Mutations in an antibody Fv against an ArnR1-like winged helix-turn-helix protein

The target was an ArnR1-like winged helix-turn-helix domain-containing protein from the TACK group.

Target sequence: MPIVPYNSLPWQALEILRVLHEDFDGRASLADLSGRVNLGGEEGRSKIALTDYYINKYLKGKYVSVELVEKKLYVNITEVGESIARRYSDFMSYEERMPLKKMKKKIKVEKIVGDKS

Starting Fv, numbered sequentially along each chain: VH: QVQLLESGGKLVKPGGSLRLSCAASGFTFSSRKMIWIRQAPGKGLEWISYIYRGGIRKIYADSLMGRFTISRDNAKNSLYLQMNSLRTEDTAVYYCARDNPLRASPFSPSPVFDHWGQGTLVTVSS VL: DIVMTQSPLSLPVTPGEPASISCRSSQSLVDVLGDTFLEWYLQKPGQSPQLLIYLVSNRFSGVPDRFSGSGSGTDFTLKISRVEAEDAGVYYCMQSRYKTYTFGGGTKVEIK

Backbone model:
């Protein structure tokens, strides 16, 4: 099975996609999503600001869409985002999985050739 | 060794309720998506529901019309199916299954059902 | 709402002969990253189902190489190059491309 090529994403972006997929069925307010993810930010930094940063820099457009509904920002996973999240979720479920903290250093989405979407 | 053991199947009258259990051993239950499948006597396989490892996201077959609830207790390595408003059409052997044991890469999806239990029979009859 | 249609419903086979089972889906099983989410299962008489093939053509661990899967999009085939007595049972295709999973109706392989 060939791997479909897509742009490299940092692990924080992949973790946002995984949590959005696994816990929120692809849709969550930014606040709720931020409360569930652990992106390794320093104590004292806003979790919402850190999550918003990774969404805007790496995910918005191709992997998620963001909409304002009744003064709340909602993050919606796209078909491309869902497909990546499924693969990353499968990866995170294998039996000898390292603790998430250690996996930060080892998980990188390798650059691969071409992406039709 | 991986084992999945369903229990709780019995004869129930239409309109009744029943809770099925699946006891898991031989793997890290809390890291796995878990699934229920049923098979009516002499019929094919029908997927019912799955639940993600956190116990939060749950997906159901449309045919159940909200009558069944999947849940899990990761501390007890147990999967559950609460069945309400039972109908004669719900008569079946109910299997639990787990997702993959394969070492996945972030670029490759894994199989959905790699191990199945032996099943428990639910009979809905007057 | 994905319908999976298998043919034939019953397939009597002489030992040592090839067997071919067809599965068709009502919608494409290819995702935007190019993987195709089609699996094959075997249920031997009196047993729980067991995984044979995933992602169209990947044999699961321990599955003999006489089993092969092929196809694309909506049309899929499971082939057994030389059927053995232990291959008797009901074969199911299954899709997991979409949120709700769907099995085919099954193909009963009988050894004559």
């Amino acid at each position: 099975m060939p791997i479909v090529p897509y742009n490299s994403l940092p692990w924080q972006a992949l973790e946002i996609l995984r949590v959005l997929h696994e816990d929120f069925d692809g849709r969550a307010s930014l606040a709720d999503l931020s409360g569930r993810v652990n992106l390794g930010g320093e104590e004292g930094r806003s979790k919402i600001a850190l999550t918003d940063y990774y969404i805007n820099k790496y995910l918005k457009g191709k992997y998620v869409s963001v909409e304002l509904v009744e003064k709340k920002l909602y993050v919606n996973i796209t078909e491309v985002g869902e497909s990546i999240a499924r693969r990353y979720s499968d990866f995170m479920s294998y039996e000898e999985r390292m603790p998430l903290k250690k996996m930060k250093k080892k998980i990188k989405v390798e650059k691969i050739v071409g992406d039709k979407s | 060794q991986v084992q999945l053991l369903e229990s709780g199947g019995k004869l129930v009258k239409p309109g009744g309720s029943l809770r099925l259990s699946c006891a898991a051993s031989g793997f890290t239950f809390s890291s796995r998506k878990m699934i229920w499948i049923r098979q009516a006597p002499g019929k094919g396989l029908e997927w019912i529901s799955y639940i993600y490892r956190g116990g939060i996201r749950k997906i159901y077959a449309d045919s159940l019309m909200g009558r069944f609830t999947i849940s899990r207790d990761n501390a007890k390595n147990s999967l559950y199916l609460q069945m309400n408003s039972l109908r004669t059409e719900d008569t079946a052997v109910y299997y639990c299954a787990r997702d993959n044991p394969l070492r996945a890469s972030p670029f490759s999806p894994s199989p959905v059902f790699d191990h199945w239990g032996q099943g428990t029979l639910v009979t809905v009859s007057s | 709402d994905i319908v999976m249609t298998q043919s034939p419903l019953s397939l009597p086979v002489t030992p040592g002969e090839p067997a071919s089972i067809s599965c068709r889906s009502s919608q494409s099983l290819v995702d935007v990253l190019g993987d195709t989410f089609l699996e094959w299962y075997l249920q031997k008489p009196g047993q729980s189902p067991q995984l044979l093939i995933y992602l169209v053509s990947n044999r699961f661990s321990g599955v003999p190489d006489r089993f092969s899967g092929s196809g694309s999009g909506t049309d899929f085939t499971l082939k057994i190059s030389r059927v053995e007595a232990e291959d008797a049972g009901v074969y199911y295709c299954m899709q997991s491309r979409y949120k709700t999973y769907t099995f085919g109706g099954g193909t009963k392989v009988e050894i004559k």

All structures and binding effects were computed rather than measured, and could be mistaken.

1. The first variant carried VH P109->F, in CDR-H3, where the proline had rested against target R87. The model predicted improved binding, and this became the parent sequence. The pose shifted: F109 lay against target D90, F91 and Y94, and VH F107 gained a backbone hydrogen bond to R87, although VH R32 and R53 lost contacts with target E95 and M92. The larger ring probably suited this partly aromatic patch.

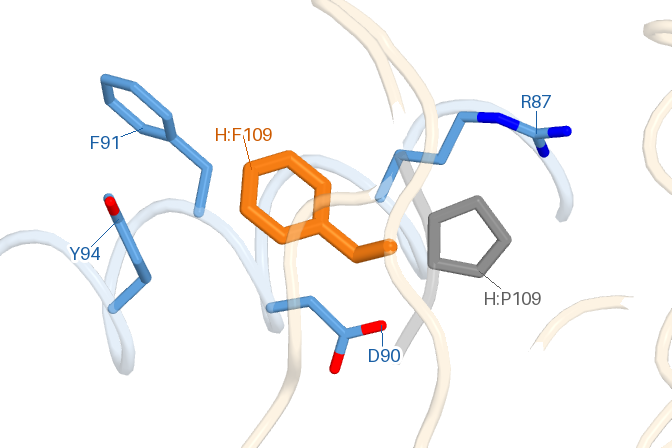
VH P109->F with target R87, D90, F91 and Y94, showing the old side chain in gray, the new one in orange and target residues in blue. Only one of the repeated predictions is pictured each time, with dashes for its possible hydrogen bonds; some don't hold up in repeat predictions, and the text doesn't count them.

2. VH K33->E, P101->V and F107->Y were combined with VL S96->T. K33 had no steady contact, P101 touched target D90 and S93, F107 met Y6 and R87, and the S96 backbone bonded to R86. This variant was predicted to bind much worse than the parent sequence. It could not be placed reliably on the target, so no contacts explained the loss.

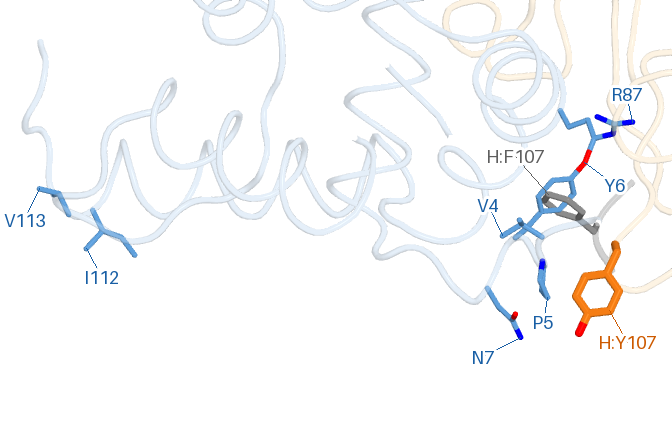
VH F107->Y with target V4, Y6 and R87.

3. VH R57->Y replaced a CDR-H2 arginine that contacted target H21 and E22 and formed salt bridges with D25 and E82. Modelled association was disfavored relative to the parent sequence. Tyrosine lay against H21, E22 and D25, but the salt bridges and the hydrogen bond to the H21 backbone were gone. Packing apparently could not replace a positive charge beside these carboxylates.

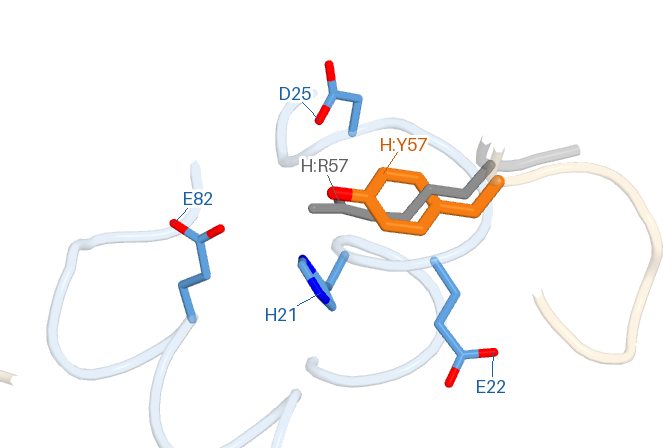
VH R57->Y with target H21, E22, D25 and E82.

4. VH R53->K and N100->D came with VL V32->R and D35->V. R53 had paired with target E22 and bonded to S89, N100 bonded to R97, V32 touched E79 and V80, and D35 paired with R87. The binder was expected to hold the target far more loosely than the parent sequence did. No dependable pose emerged. Removing the charge opposite R87 may have contributed, but this was not isolated.

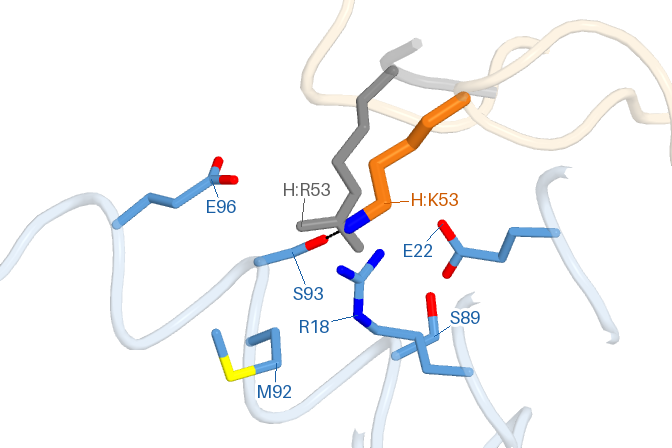
VH R53->K with target R18, E22, S89 and S93.

5. VL L33->E and F37->D altered CDR-L1, where L33 had nestled against target S83, I84 and R87, and F37 against R86. Predicted recognition was much poorer than in the parent sequence, and the pose was uncertain. Although acids might seem suited to nearby arginines, these positions may have needed nonpolar bulk, since burying a carboxylate is costly.

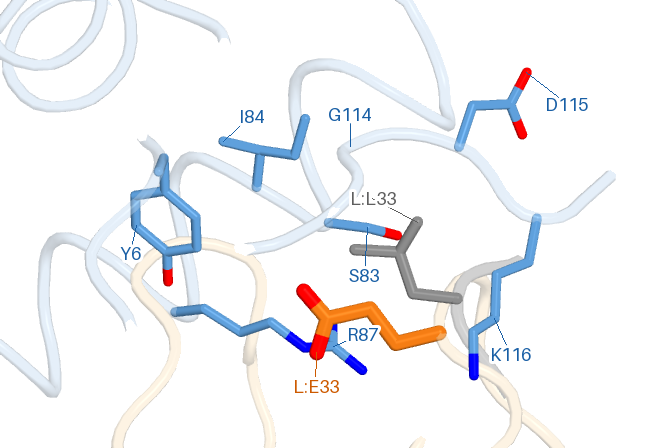
VL L33->E, laid onto the earlier design's pose, with target Y6, S83, I84 and R87.

6. VH R53->N, F107->K and F109->M were joined by VL D31->Y. R53 and D31 had formed salt bridges with target E22 and R87 respectively, while F107 touched Y6 and R87, and F109 touched D90, F91 and Y94. The complex was computed to be far weaker than with the parent sequence. There was no trustworthy pose, and the loss of charge pairing could not be separated from the loss of aromatic rings.

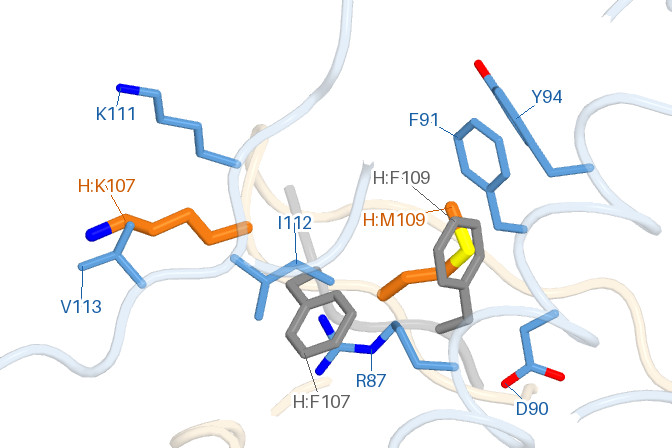
VH F107->K and F109->M with target R87, D90, F91 and Y94.

7. This variant carried VH R32->Y, R53->H, F107->L and F109->Y. R32 had lain against the like-charged target R97, R53 engaged E22 and S89, and the phenylalanines covered Y6, R87, D90, F91 and Y94. The model indicated impaired binding. Y109 kept its neighbors and VH K33 gained a salt bridge to target D90, but Y32 had no steady contact, H53 only grazed E22 and S89, and L107 stopped packing against R87. Losing the E22 salt bridge was one plausible cause.

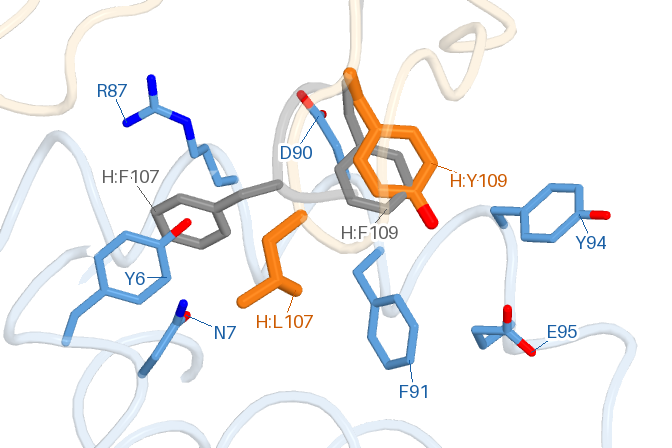
VH F107->L and F109->Y with target Y6, R87, D90, F91 and Y94.

8. VH F109->N exchanged the ring that lay against target D90, F91 and Y94 for a small amide. The variant was predicted to bind worse than the parent sequence. Asparagine reached only D90, and new contacts from VH R57 and F107 to target H21 and V4 did not compensate. Together with the first variant, this suggested that covering F91 and Y94 was what made phenylalanine useful.

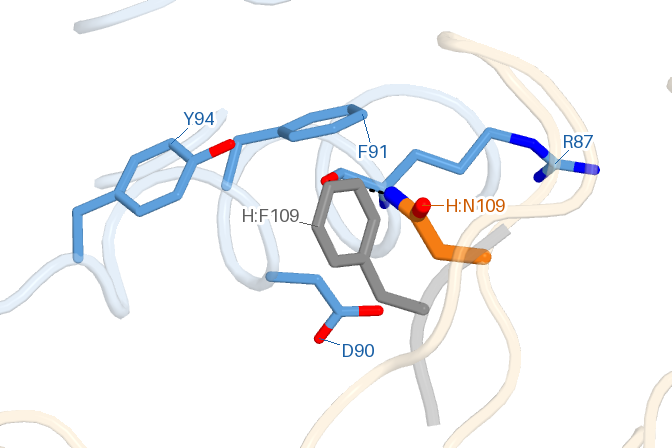
VH F109->N with target R87, D90, F91 and Y94.

9. VH S31->N was paired with VH Y52->F. The S31 backbone had bonded to target S93, while Y52 lay against H21 and E22 and hydrogen-bonded to H21. Computed association was favored over the parent sequence, and both mutations were carried forward. N31 kept the backbone bond, and F52 kept the packing without the hydroxyl, while VH R57 gained a hydrogen bond to target H21. The hydroxyl thus seemed dispensable, though neither mutation could be credited alone.

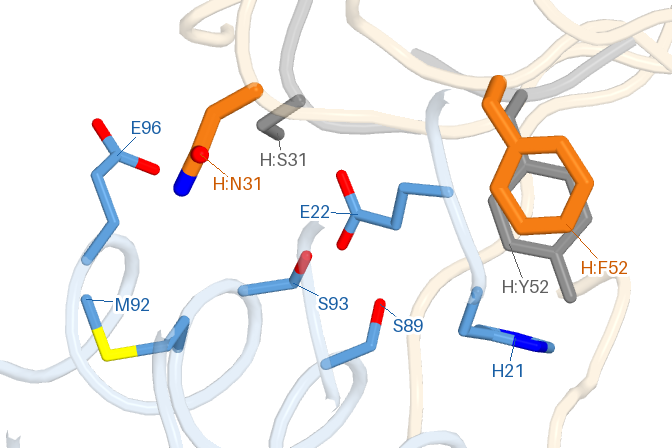
VH Y52->F and S31->N with target H21, E22, S93 and E96.

10. VL F37->Y added a hydroxyl to the ring resting against target R86. The binder was predicted to hold on about as tightly as the parent sequence, which was retained. Tyrosine made the same contact and no new bond, suggesting that the ring did the work.

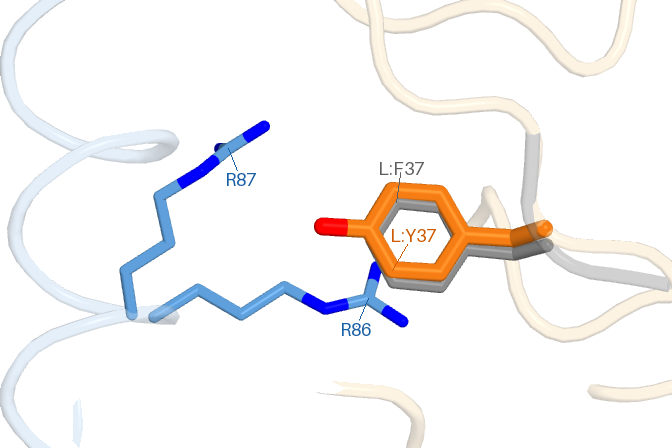
VL F37->Y with target R86 and R87.

11. VH R53->K, I56->R and P111->S came with VL S96->T. R53 had engaged target E22 and S89 close to the like-charged R18, I56 touched D23, P111 brushed R86, and the S96 backbone bonded to R86. Predicted recognition improved, making this the parent sequence. K53 kept the E22 salt bridge and S89 bond, added a bond to S93 and no longer sat close to R18. R56 paired with D23 despite approaching target R36, T96 added a hydrogen bond to R86, and S111 remained marginal. Better charge matching probably helped, though no mutation was isolated. R53->K and S96->T had appeared in variants 4 and 2, so those losses likely depended on their companions.

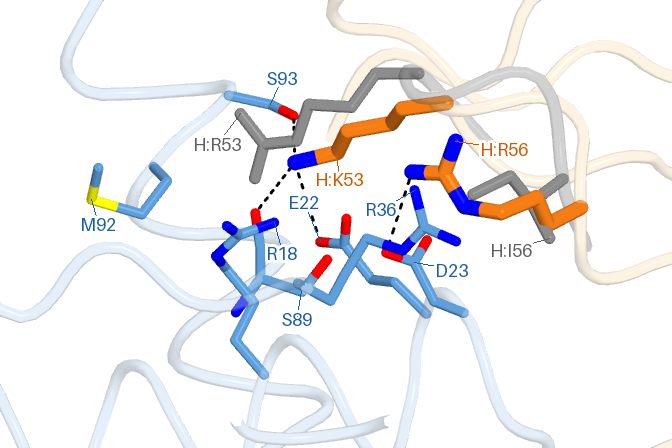
VH R53->K and I56->R with target R18, E22, D23, R36, S89 and S93.

12. VH T28->N and R103->M were combined with VL L33->Y and D35->Y. T28 had bonded to target E96, R103 touched Y94 and paired with E110, L33 met S83, I84 and R87, and D35 paired with R87. The modelled complex was much weaker than with the parent sequence. The tyrosines reached toward the target's N-terminus, Y33 to I3 and P5 and Y35 to P2. However, N28 lost E96, and the salt bridges to E110 from position 103 and to R87 from position 35 disappeared. The extra packing apparently did not repay those losses.

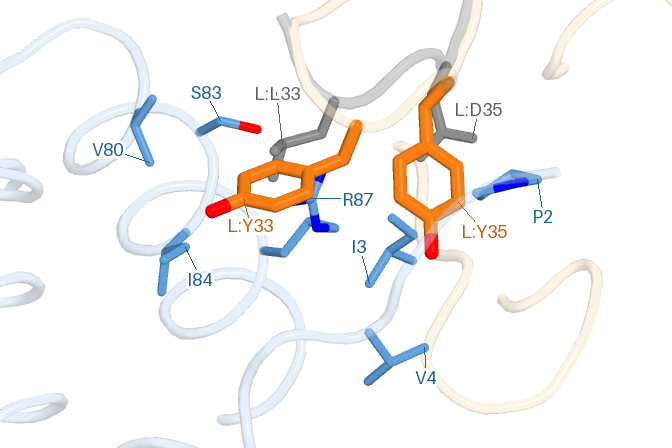
VL L33->Y and D35->Y with target P2, I3, V80, S83, I84 and R87.

13. VH F52->R was paired with VL D31->S. F52 had lain against target H21 and E22, while D31 bonded to S83 and formed a salt bridge with R87. The model predicted severely impaired binding and gave no reliable pose. Losing either the ring or the acid could have been responsible.

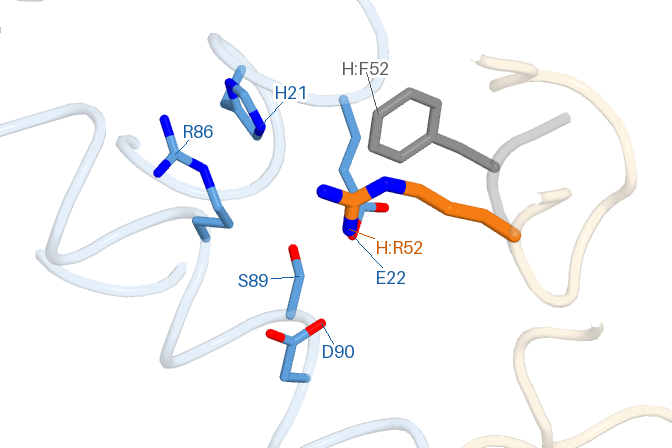
VH F52->R with target H21, E22, R86, S89 and D90.

14. VH P106->S changed a CDR-H3 proline that only skimmed target E110. The variant was expected to bind about as well as the parent sequence and was not carried forward. Serine made equally little contact, consistent with a tolerant position at the edge of the interface.

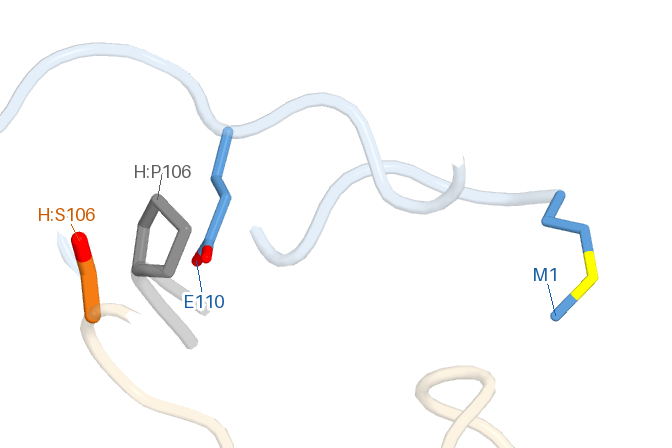
VH P106->S with target M1 and E110.

15. VH F52->L, R103->N and S105->G came with VL L33->E. F52 had touched target H21 and E22, R103 engaged Y94 and E110, S105 had no steady partner, and L33 met S83, I84 and R87. Predicted association was strongly disfavored relative to the parent sequence. L52 kept its neighbors and G105 stayed out of contact, but N103 lost the E110 salt bridge. E33 bonded to Y6 and lay against I84 and R87 without forming a salt bridge. The missing charge pair and an acid beside nonpolar I84 were both plausible causes.

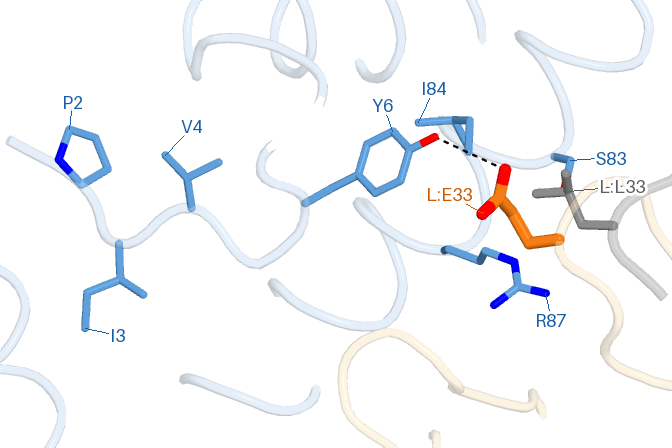
VL L33->E with target V4, Y6, S83, I84 and R87.

The best design was variant 11, carrying VH S31->N, Y52->F, R53->K, I56->R, P109->F and P111->S with VL S96->T. It was predicted to bind far better than the starting Fv, with a confidently modelled interface.

Final sequence: VH: QVQLLESGGKLVKPGGSLRLSCAASGFTFSNRKMIWIRQAPGKGLEWISYIFKGGRRKIYADSLMGRFTISRDNAKNSLYLQMNSLRTEDTAVYYCARDNPLRASPFSFSSVFDHWGQGTLVTVSS VL: DIVMTQSPLSLPVTPGEPASISCRSSQSLVDVLGDTFLEWYLQKPGQSPQLLIYLVSNRFSGVPDRFSGSGSGTDFTLKISRVEAEDAGVYYCMQTRYKTYTFGGGTKVEIK

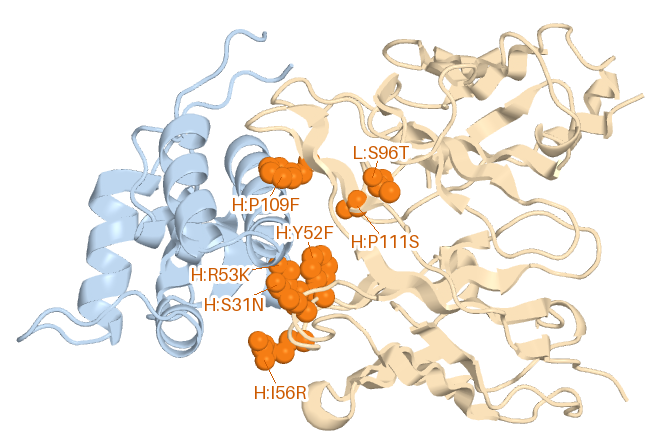
The final complex, with the target in pale blue, the binder in pale orange and side chains that differ from the start as orange spheres.

Overall, the predictions favored an aromatic ring at VH 109 covering target F91 and Y94, and a positive charge at VH 57 facing D25 and E82. These preferences rested on single mutations, which also argued against a small polar residue at 109 or tyrosine at 57. VL 37 accepted phenylalanine or tyrosine against target R86, and VH 106 tolerated serine.

Less directly, the combined mutations favored basic residues at VH 53, 56 and 103 opposite target E22, D23 and E110, and acids at VL 31 and 35 opposite R87. The best design also placed phenylalanines at VH 52 against target H21 and E22 and at VH 107 against Y6, leucine at VL 33 against I84, and hydrogen-bonding threonines at VH 28 and VL 96 facing E96 and R86. The changes to avoid, on these predictions, were trading the salt bridges for bulk and putting charges into those nonpolar packing positions.